# Side chains at a nanobody interface with a nucleotidyltransferase domain-containing protein

The starting design is a nanobody (VHH) modelled against a nucleotidyltransferase domain-containing protein from Gammaproteobacteria. All structures and binding effects here are computed, and none is measured. Residues are numbered sequentially along each chain, without an antibody numbering scheme.

Target: MIEQDFIRCKRQLLKLAEADPQINALWLYGSHAKGLAHEYSDLDLAVQFTRHETDVFTRRMRPEMLLIDWQQSLQLGDGQLSVIDLMQAPILLGIEVIQANTLWYCRERGLMMQGVGKIMSRYEIDYLQQEKITAAEGYGR

Starting design: EVQLVESGGGLVQAGESLRLSCAASGSISSFALTGWYRQPPGKQREGVAAINSRGITLYAESVKGRFAISKANAKNTVYLQMNSLRPEDTAVYYCKVSGVYDDYWGQGTQVTVSS

In silico complex, binder last:
């Protein structure tokens, strides 16, 4: 995605997220967040939804519907945009989003911090292998 | 608060069509996700189709190409057009709205498809 399109998409996405009360937080991750993007790099987004969805069908459909809706609103084609539900992502992908540290939008900070805390706790339990990873010391560094 | 009333169920033969309606009363968030669910006899409730406030639709694979979800905003009503019905579509069909804080369910309407 070229820089002009990226800037336009970011501006529009901030408005779309603010207007949708189902969205609590929006992160950028992947190559654009790392400063490694090129013109064919897709836009990688992670969303925290305002509430947990207990129904499996609805929970699976929320990020898919958001992807289709945002592709149409942003005039993007297939493979130009990726939207994941942060709270349903594999733990290592969730950690990548958090470590990219690029929060574009947040409605309720308390809820956002609880979600990040859950992901960090699961990572510490499941994947902690070295003393340098024993705490969440990577957050501000 | 939201009240949901389903209608349009009944007994039909295989290959026939039915249209279900879900009329909502009360306030619905403009970003609520509305869906149709069904519970076949002796089985768990399963999702069938969903529509968001902008009209984006998604379907379960088992009903793609046969069912169509739509909405009439002026009537605050969501429809499920069910074509080419099969005996395995026999179920109680429920309408659901996923709000920001709460889910709301209708009481269900029976659809029975005989061979």
């Amino acid at each position: 995605m070229i820089e002009q399109d990226f800037i336009r998409c970011k501006r529009q996405l901030l408005k779309l997220a603010e207007a949708d009360p189902q969205i609590n937080a929006l992160w950028l991750y992947g190559s654009h967040a790392k400063g490694l993007a090129h013109e064919y790099s897709d836009l990688d987004l992670a969303v925290q939804f305002t509430r947990h969805e207990t129904d499996v069908f609805t929970r699976r459909m929320r990020p898919e519907m958001l992807l289709i809706d945002w592709q149409q609103s942003l005039q993007l084609g297939d493979g130009q945009l990726s939207v994941i539900d942060l709270m349903q992502a594999p733990i290592l992908l969730g950690i990548e989003v958090i470590q990219a540290n690029t929060l574009w939008y947040c409605r309720e900070r308390g809820l956002m911090m609880q979600g990040v805390g859950k992901i960090m706790s699961r990572y510490e339990i499941d994947y902690l292998q070295q003393e340098k990873i024993t705490a969440a010391e990577g957050y501000g560094r | 608060e939201v009240q949901l009333v389903e209608s349009g169920g009944g007994l039909v033969q295989a290959g026939e069509s039915l249209r279900l309606s879900c009329a909502a009363s009360g306030s619905i968030s403009s970003f609520a996700l509305t869906g149709w669910y069904r519970q076949p006899p002796g089985k768990q409730r399963e999702g069938v189709a969903a529509i968001n406030s902008r009209g984006i639709t998604l379907y379960a694979e088992s009903v793609k190409g046969r069912f169509a979800i739509s909405k009439a905003n002026a009537k605050n009503t969501v429809y499920l057009q069910m074509n080419s019905l099969r005996p395995e579509d026999t179920a109680v069909y429920y309408c659901k709205v996923s709000g920001v804080y709460d889910d709301y369910w209708g009481q269900g309407t029976q659809v029975t498809v005989s061979s």

The binder's CDR1 places Phe31 against target Ala19, Asp20 and Pro21. Its CDR2 lies along a helical stretch that includes target Met61, Met65, Ile68 and Asp69. CDR3 meets a loop carrying target Arg51 and Glu53, and framework Tyr37 reaches target Asp55, Phe57 and Thr58. Each variant is made from, and compared with, the best design so far, called the template.

1. What happens when the binder's CDR2 takes two swaps, asparagine 52 to phenylalanine and leucine 58 to isoleucine? The predicted loss is large, and the template stays. Asn52 rested against target Met65, and Leu58 against Met61, Glu64 and Met65, but the variant cannot be placed reliably. A bulky ring at 52 might crowd the helix, though this pair cannot separate the two effects.

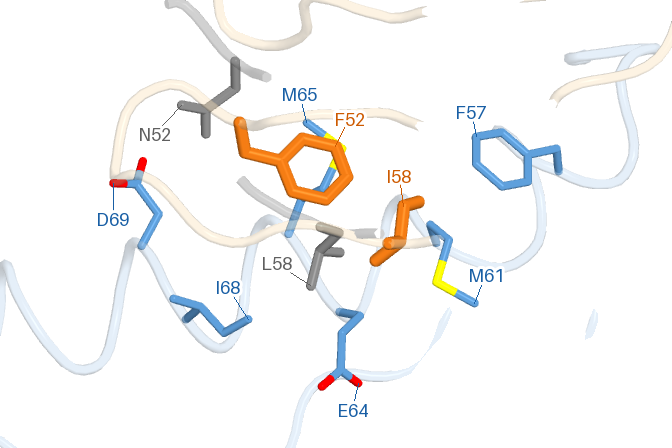
Asparagine 52 to phenylalanine and leucine 58 to isoleucine near target Met61, Glu64, Met65 and Asp69, with old side chains gray, new ones orange and target residues blue. In every panel, a dashed line is a polar contact in that particular model; some don't hold up in repeat predictions, and the text doesn't count them.

2. How does tyrosine 101 to histidine, in CDR3, fare? The modelled interface is about as good as before, and the swap is not kept. Tyr101 only grazes target Arg51, and the smaller histidine makes no consistent contact, so there was probably little to lose.

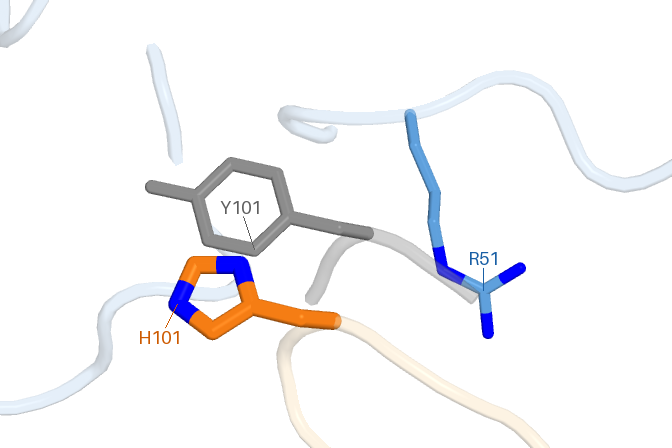
Tyrosine 101 to histidine beside target Arg51.

3. What follows from phenylalanine 31 to arginine in CDR1, together with leucine 58 to alanine in CDR2? The modelled interface deteriorates, so both are dropped. Arg31 keeps contact with target Asp20 and Pro21 and the backbone hydrogen bond to Gln22, while trading packing against Ala19 for a hydrogen bond to its backbone. Ala58 still meets target Met61 and Met65 but no longer Glu64. Neither swap can be blamed individually.

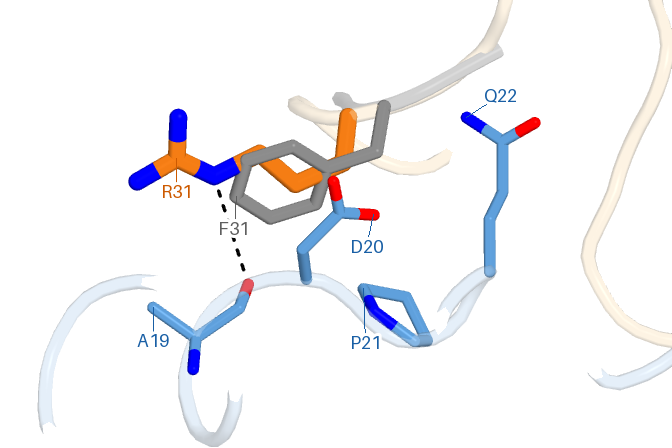
Phenylalanine 31 to arginine with target Ala19, Asp20, Pro21 and Gln22.

4. What is the effect of isoleucine 56 to valine in CDR2? Expected affinity is essentially unchanged, and Ile56 stays. Valine keeps the contacts with target Ile68 and Asp69 and adds Met65. Either branched hydrophobic side chain seems to suit this patch of helix.

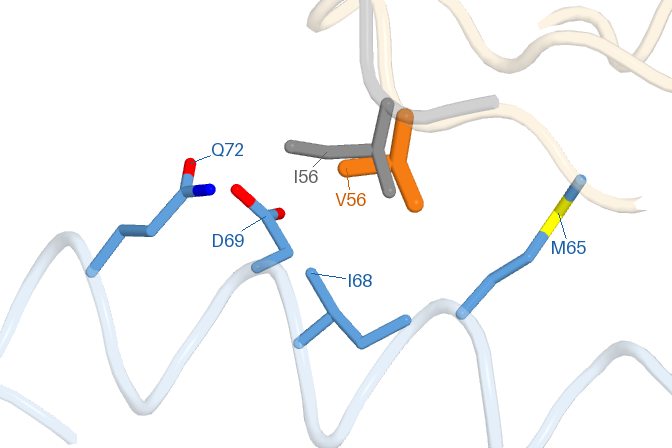
Isoleucine 56 to valine with target Met65, Ile68, Asp69 and Gln72.

5. How does the design respond to phenylalanine 31 to valine in CDR1? There is no clear predicted gain or loss, and the template stands. Valine holds neither the contacts with target Ala19, Asp20 and Pro21 nor the backbone bond to Gln22. That this costs so little suggests Phe31 contributes less than its contacts imply.

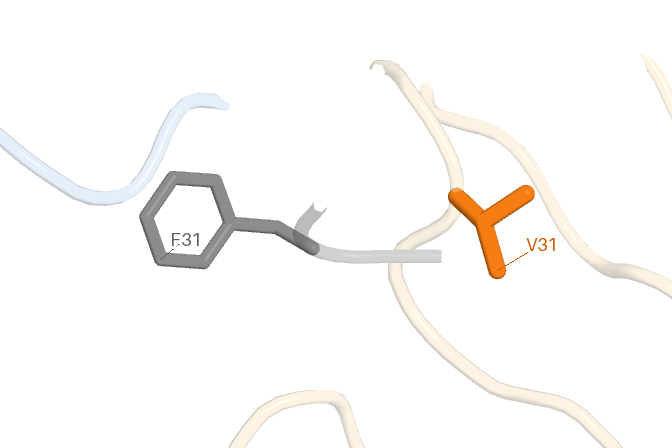
Phenylalanine 31 to valine, with the old binder laid onto the new pose and no target residue near enough to draw.

6. What comes of asparagine 52 to arginine in CDR2, paired with lysine 96 to tyrosine in CDR3? The pair is expected to reduce affinity sharply and is discarded. Asn52 touched target Met65 and Lys96 formed a salt bridge with target Glu53, but the variant has no dependable placement. Extra bulk at 52, lost charge at 96, or both could be responsible.

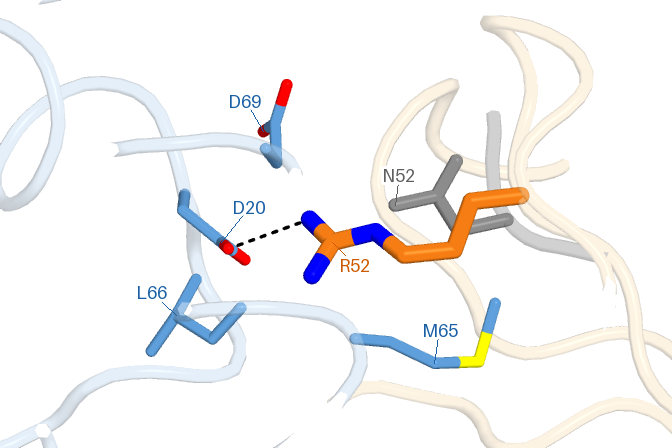
Asparagine 52 to arginine with target Asp20, Met65, Leu66 and Asp69.

7. Does tyrosine 101 to arginine, in CDR3, alter the prediction? The modelled interface holds level, and the swap is set aside. Like tyrosine, arginine merely brushes target Arg51. The two positive charges are probably too loosely associated for repulsion to matter.

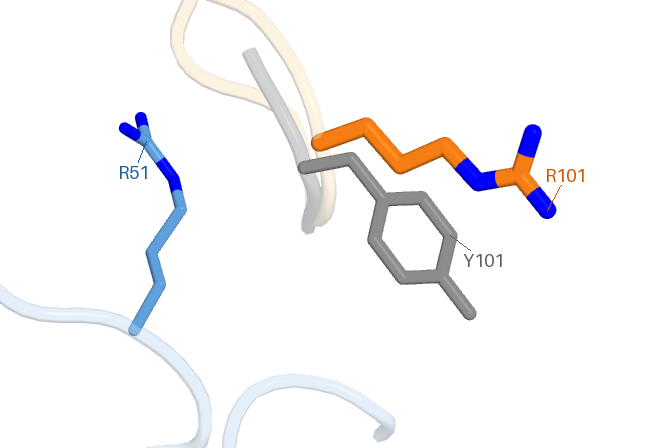
Tyrosine 101 to arginine beside target Arg51.

8. What does serine 98 to aspartate do in CDR3? It makes no appreciable difference to predicted affinity, so Ser98 remains. Serine lightly touches target Gln22, Arg51, Glu53 and Thr58. Aspartate forms a salt bridge with Arg51 but also sits near the negative Glu53, which may cancel the benefit. Elsewhere, binder Lys96 gains a hydrogen bond to target Thr58, and binder Tyr37 loses its bond to target Asp55.

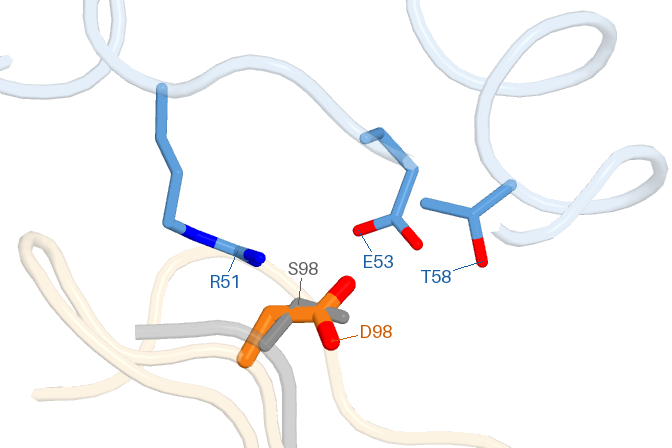
Serine 98 to aspartate with target Arg51, Glu53 and Thr58.

9. How does valine 100 to isoleucine, in CDR3, compare? The modelled interface neither improves nor deteriorates, and the template is retained. Both side chains lie against target Pro21, though the variant lacks the backbone hydrogen bond from this position to target Arg51. The extra carbon apparently offers no net benefit.

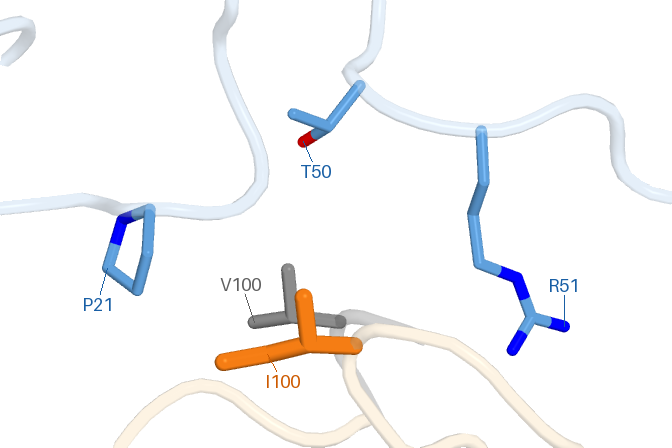
Valine 100 to isoleucine with target Pro21, Thr50 and Arg51.

10. What results from aspartate 103 to asparagine in CDR3? Predicted affinity stays about the same, and the swap is not adopted. The salt bridge with target Arg51 becomes a hydrogen bond, while the like-charge approach to target Glu53 disappears, plausibly an even trade. Binder Leu58 also picks up target Ile68, and binder Lys96 bonds to target Thr58.

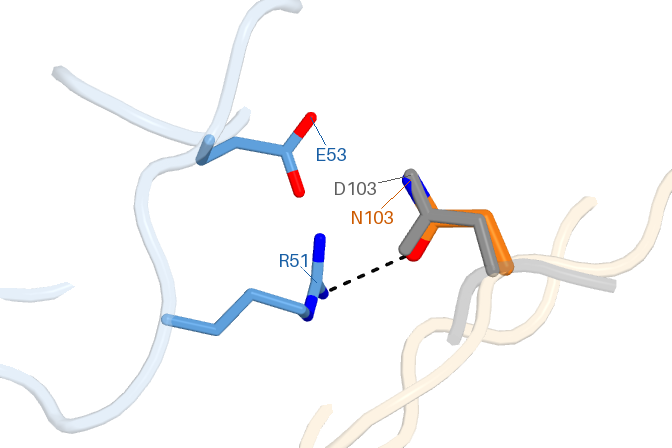
Aspartate 103 to asparagine with target Arg51 and Glu53.

11. What about threonine 57 to isoleucine in CDR2, with tyrosine 101 to glutamine in CDR3? Together they leave the modelled interface much as it was, and neither is kept. Before and after, binder position 57 only skims target Met65 and position 101 only skims target Arg51. Both seem too peripheral for these changes in polarity to count.

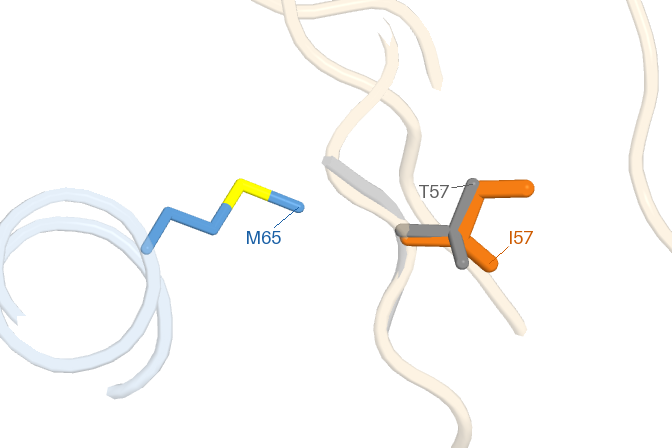
Threonine 57 to isoleucine beside target Met65.

12. Where does arginine 54 to asparagine, in CDR2, lead? It brings a predicted gain and becomes the template. Arg54 made a salt bridge with target Asp69 and a hydrogen bond to Ser73. Asn54 gives these up but still lies against Asp69 and hydrogen-bonds to it. A short polar side chain may fit this helix with less cost in flexibility than a long charged one, although the contacts alone do not explain the gain.

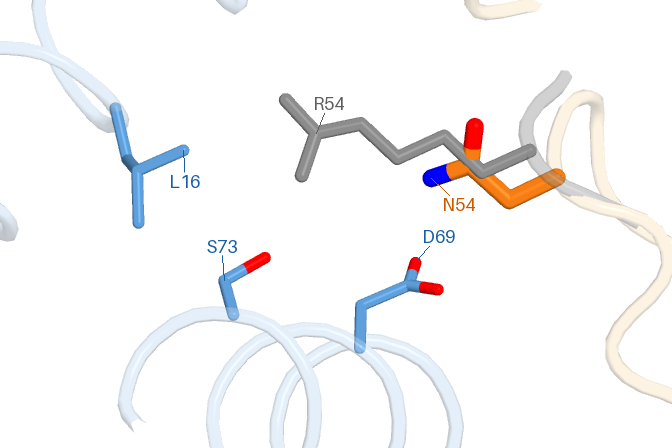
Arginine 54 to asparagine with target Leu16, Asp69 and Ser73.

13. How does leucine 58 to isoleucine, in CDR2, fare on its own? It is expected to reduce affinity, so the Asn54 template stays. Both residues meet target Met61, Glu64 and Met65, leaving the loss unexplained by contacts. Isoleucine branches closer to the backbone, which may be awkward against this helix.

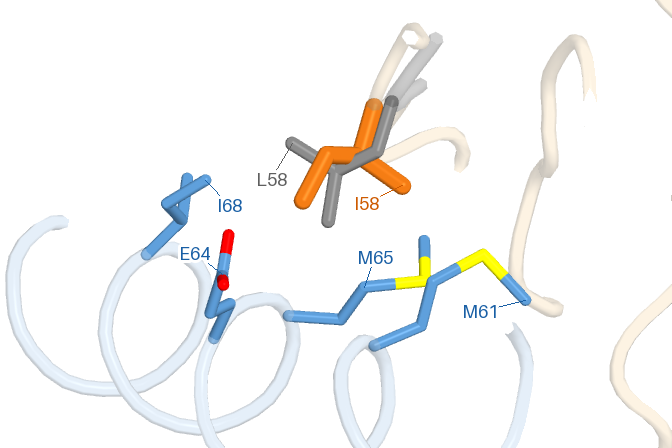
Leucine 58 to isoleucine with target Met61, Glu64, Met65 and Ile68.

14. What is predicted for aspartate 102 to glutamate in CDR3? The modelled interface is effectively unchanged, and Asp102 is retained. Both acids make only glancing contact with target Arg51, so the longer reach yields no salt bridge.

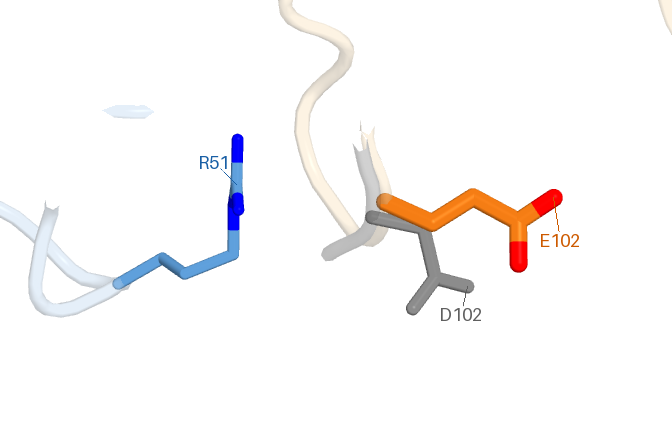
Aspartate 102 to glutamate beside target Arg51.

15. How does lysine 96 to arginine, in CDR3, turn out? The modelled interface improves, and Arg96 joins Asn54 in the template. Arginine keeps the salt bridge with target Glu53 and the hydrogen bond to Thr58 that lysine makes in the template, despite approaching the positive target Arg51. Binder Val100 gains contact with target Gln22, and binder Asp103 no longer sits close to Glu53. Hydrogen bonds from binder Tyr37 to target Asp55 and from the Val100 backbone to Arg51 are lost. Arginine's broad, flat charged group may engage Glu53 better, or the wider rearrangement may be what helps.

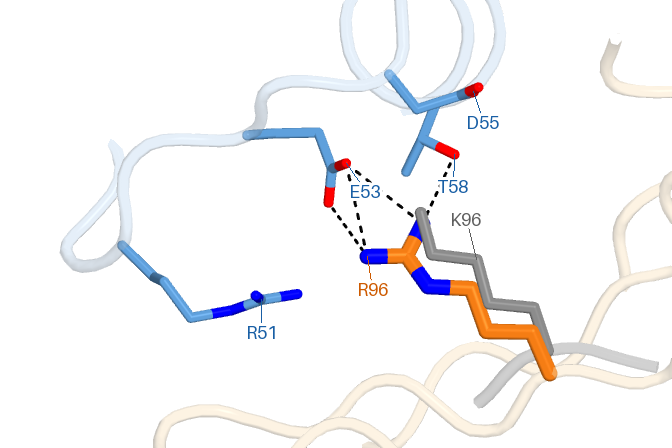
Lysine 96 to arginine with target Arg51, Glu53, Asp55 and Thr58.

16. What happens with leucine 58 to glycine in CDR2 and glycine 99 to asparagine in CDR3? The combination is expected to enhance affinity, and both swaps are carried forward. Leucine's packing against target Met61, Glu64 and Met65 gives way to faint contact with Phe57, Met61 and Met65. Asn99 keeps glycine's backbone hydrogen bond to target Arg51. Removing the side chain at 58 might let the binder settle differently, but the contacts show no clear cause, and neither swap is tested alone.

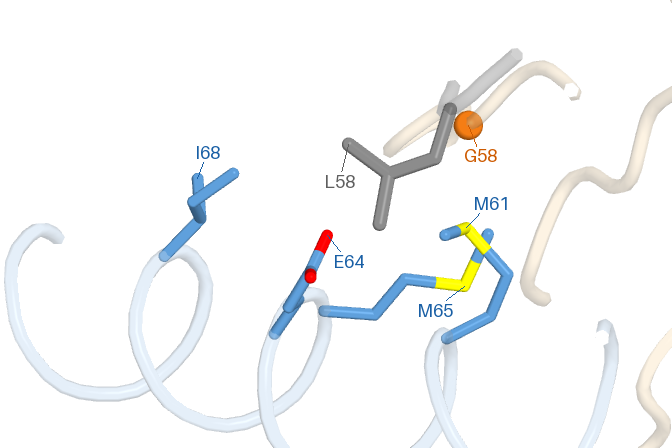
Leucine 58 to glycine with target Met61, Glu64, Met65 and Ile68.

The best design overall carries Asn54, Gly58, Arg96 and Asn99. It shows a large predicted gain over the start, and its interface is modelled with confidence.

Final design: EVQLVESGGGLVQAGESLRLSCAASGSISSFALTGWYRQPPGKQREGVAAINSNGITGYAESVKGRFAISKANAKNTVYLQMNSLRPEDTAVYYCRVSNVYDDYWGQGTQVTVSS

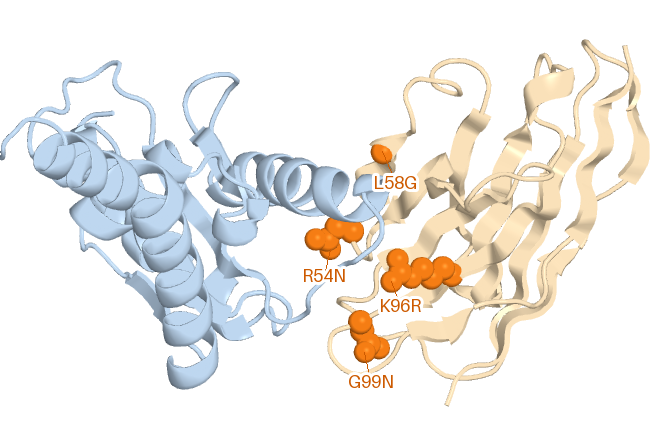
The whole final complex, with the target pale blue, the binder pale orange and side chains that differ from the start as orange spheres.

On the target's helical face, the predictions favor short polar side chains beside hydrophobic ones. Binder Asn52 and Asn54 both hydrogen-bond to target Asp69 in the final model. Binder Leu33 and Ile56 cover target Met65, with Ile56 also reaching Ile68, and valine serves about equally at 56. The small binder residues Ala50 and Ala60 lie against target Phe57, while framework Tyr37 touches target Asp55 and bonds to Thr58.

At the target's charged loop, the predictions favor arginine at binder position 96, paired with Glu53. Target Arg51 is held by backbone hydrogen bonds from binder Asn99 and Asp102, and binder Val100 supplies a hydrophobic contact with target Pro21, Gln22 and Thr50. Binder Phe31 covers target Ala19 through Gln22 but appears replaceable, and position 101 tolerates varied chemistry.

The predictions argue against isoleucine at binder position 58, and support glycine there only as tested with Asn99. Bulky residues at 52 and loss of the positive charge at 96 call for caution, though that evidence comes only from paired swaps. An added acid near target Arg51 brings no predicted gain, perhaps because Glu53 lies so close.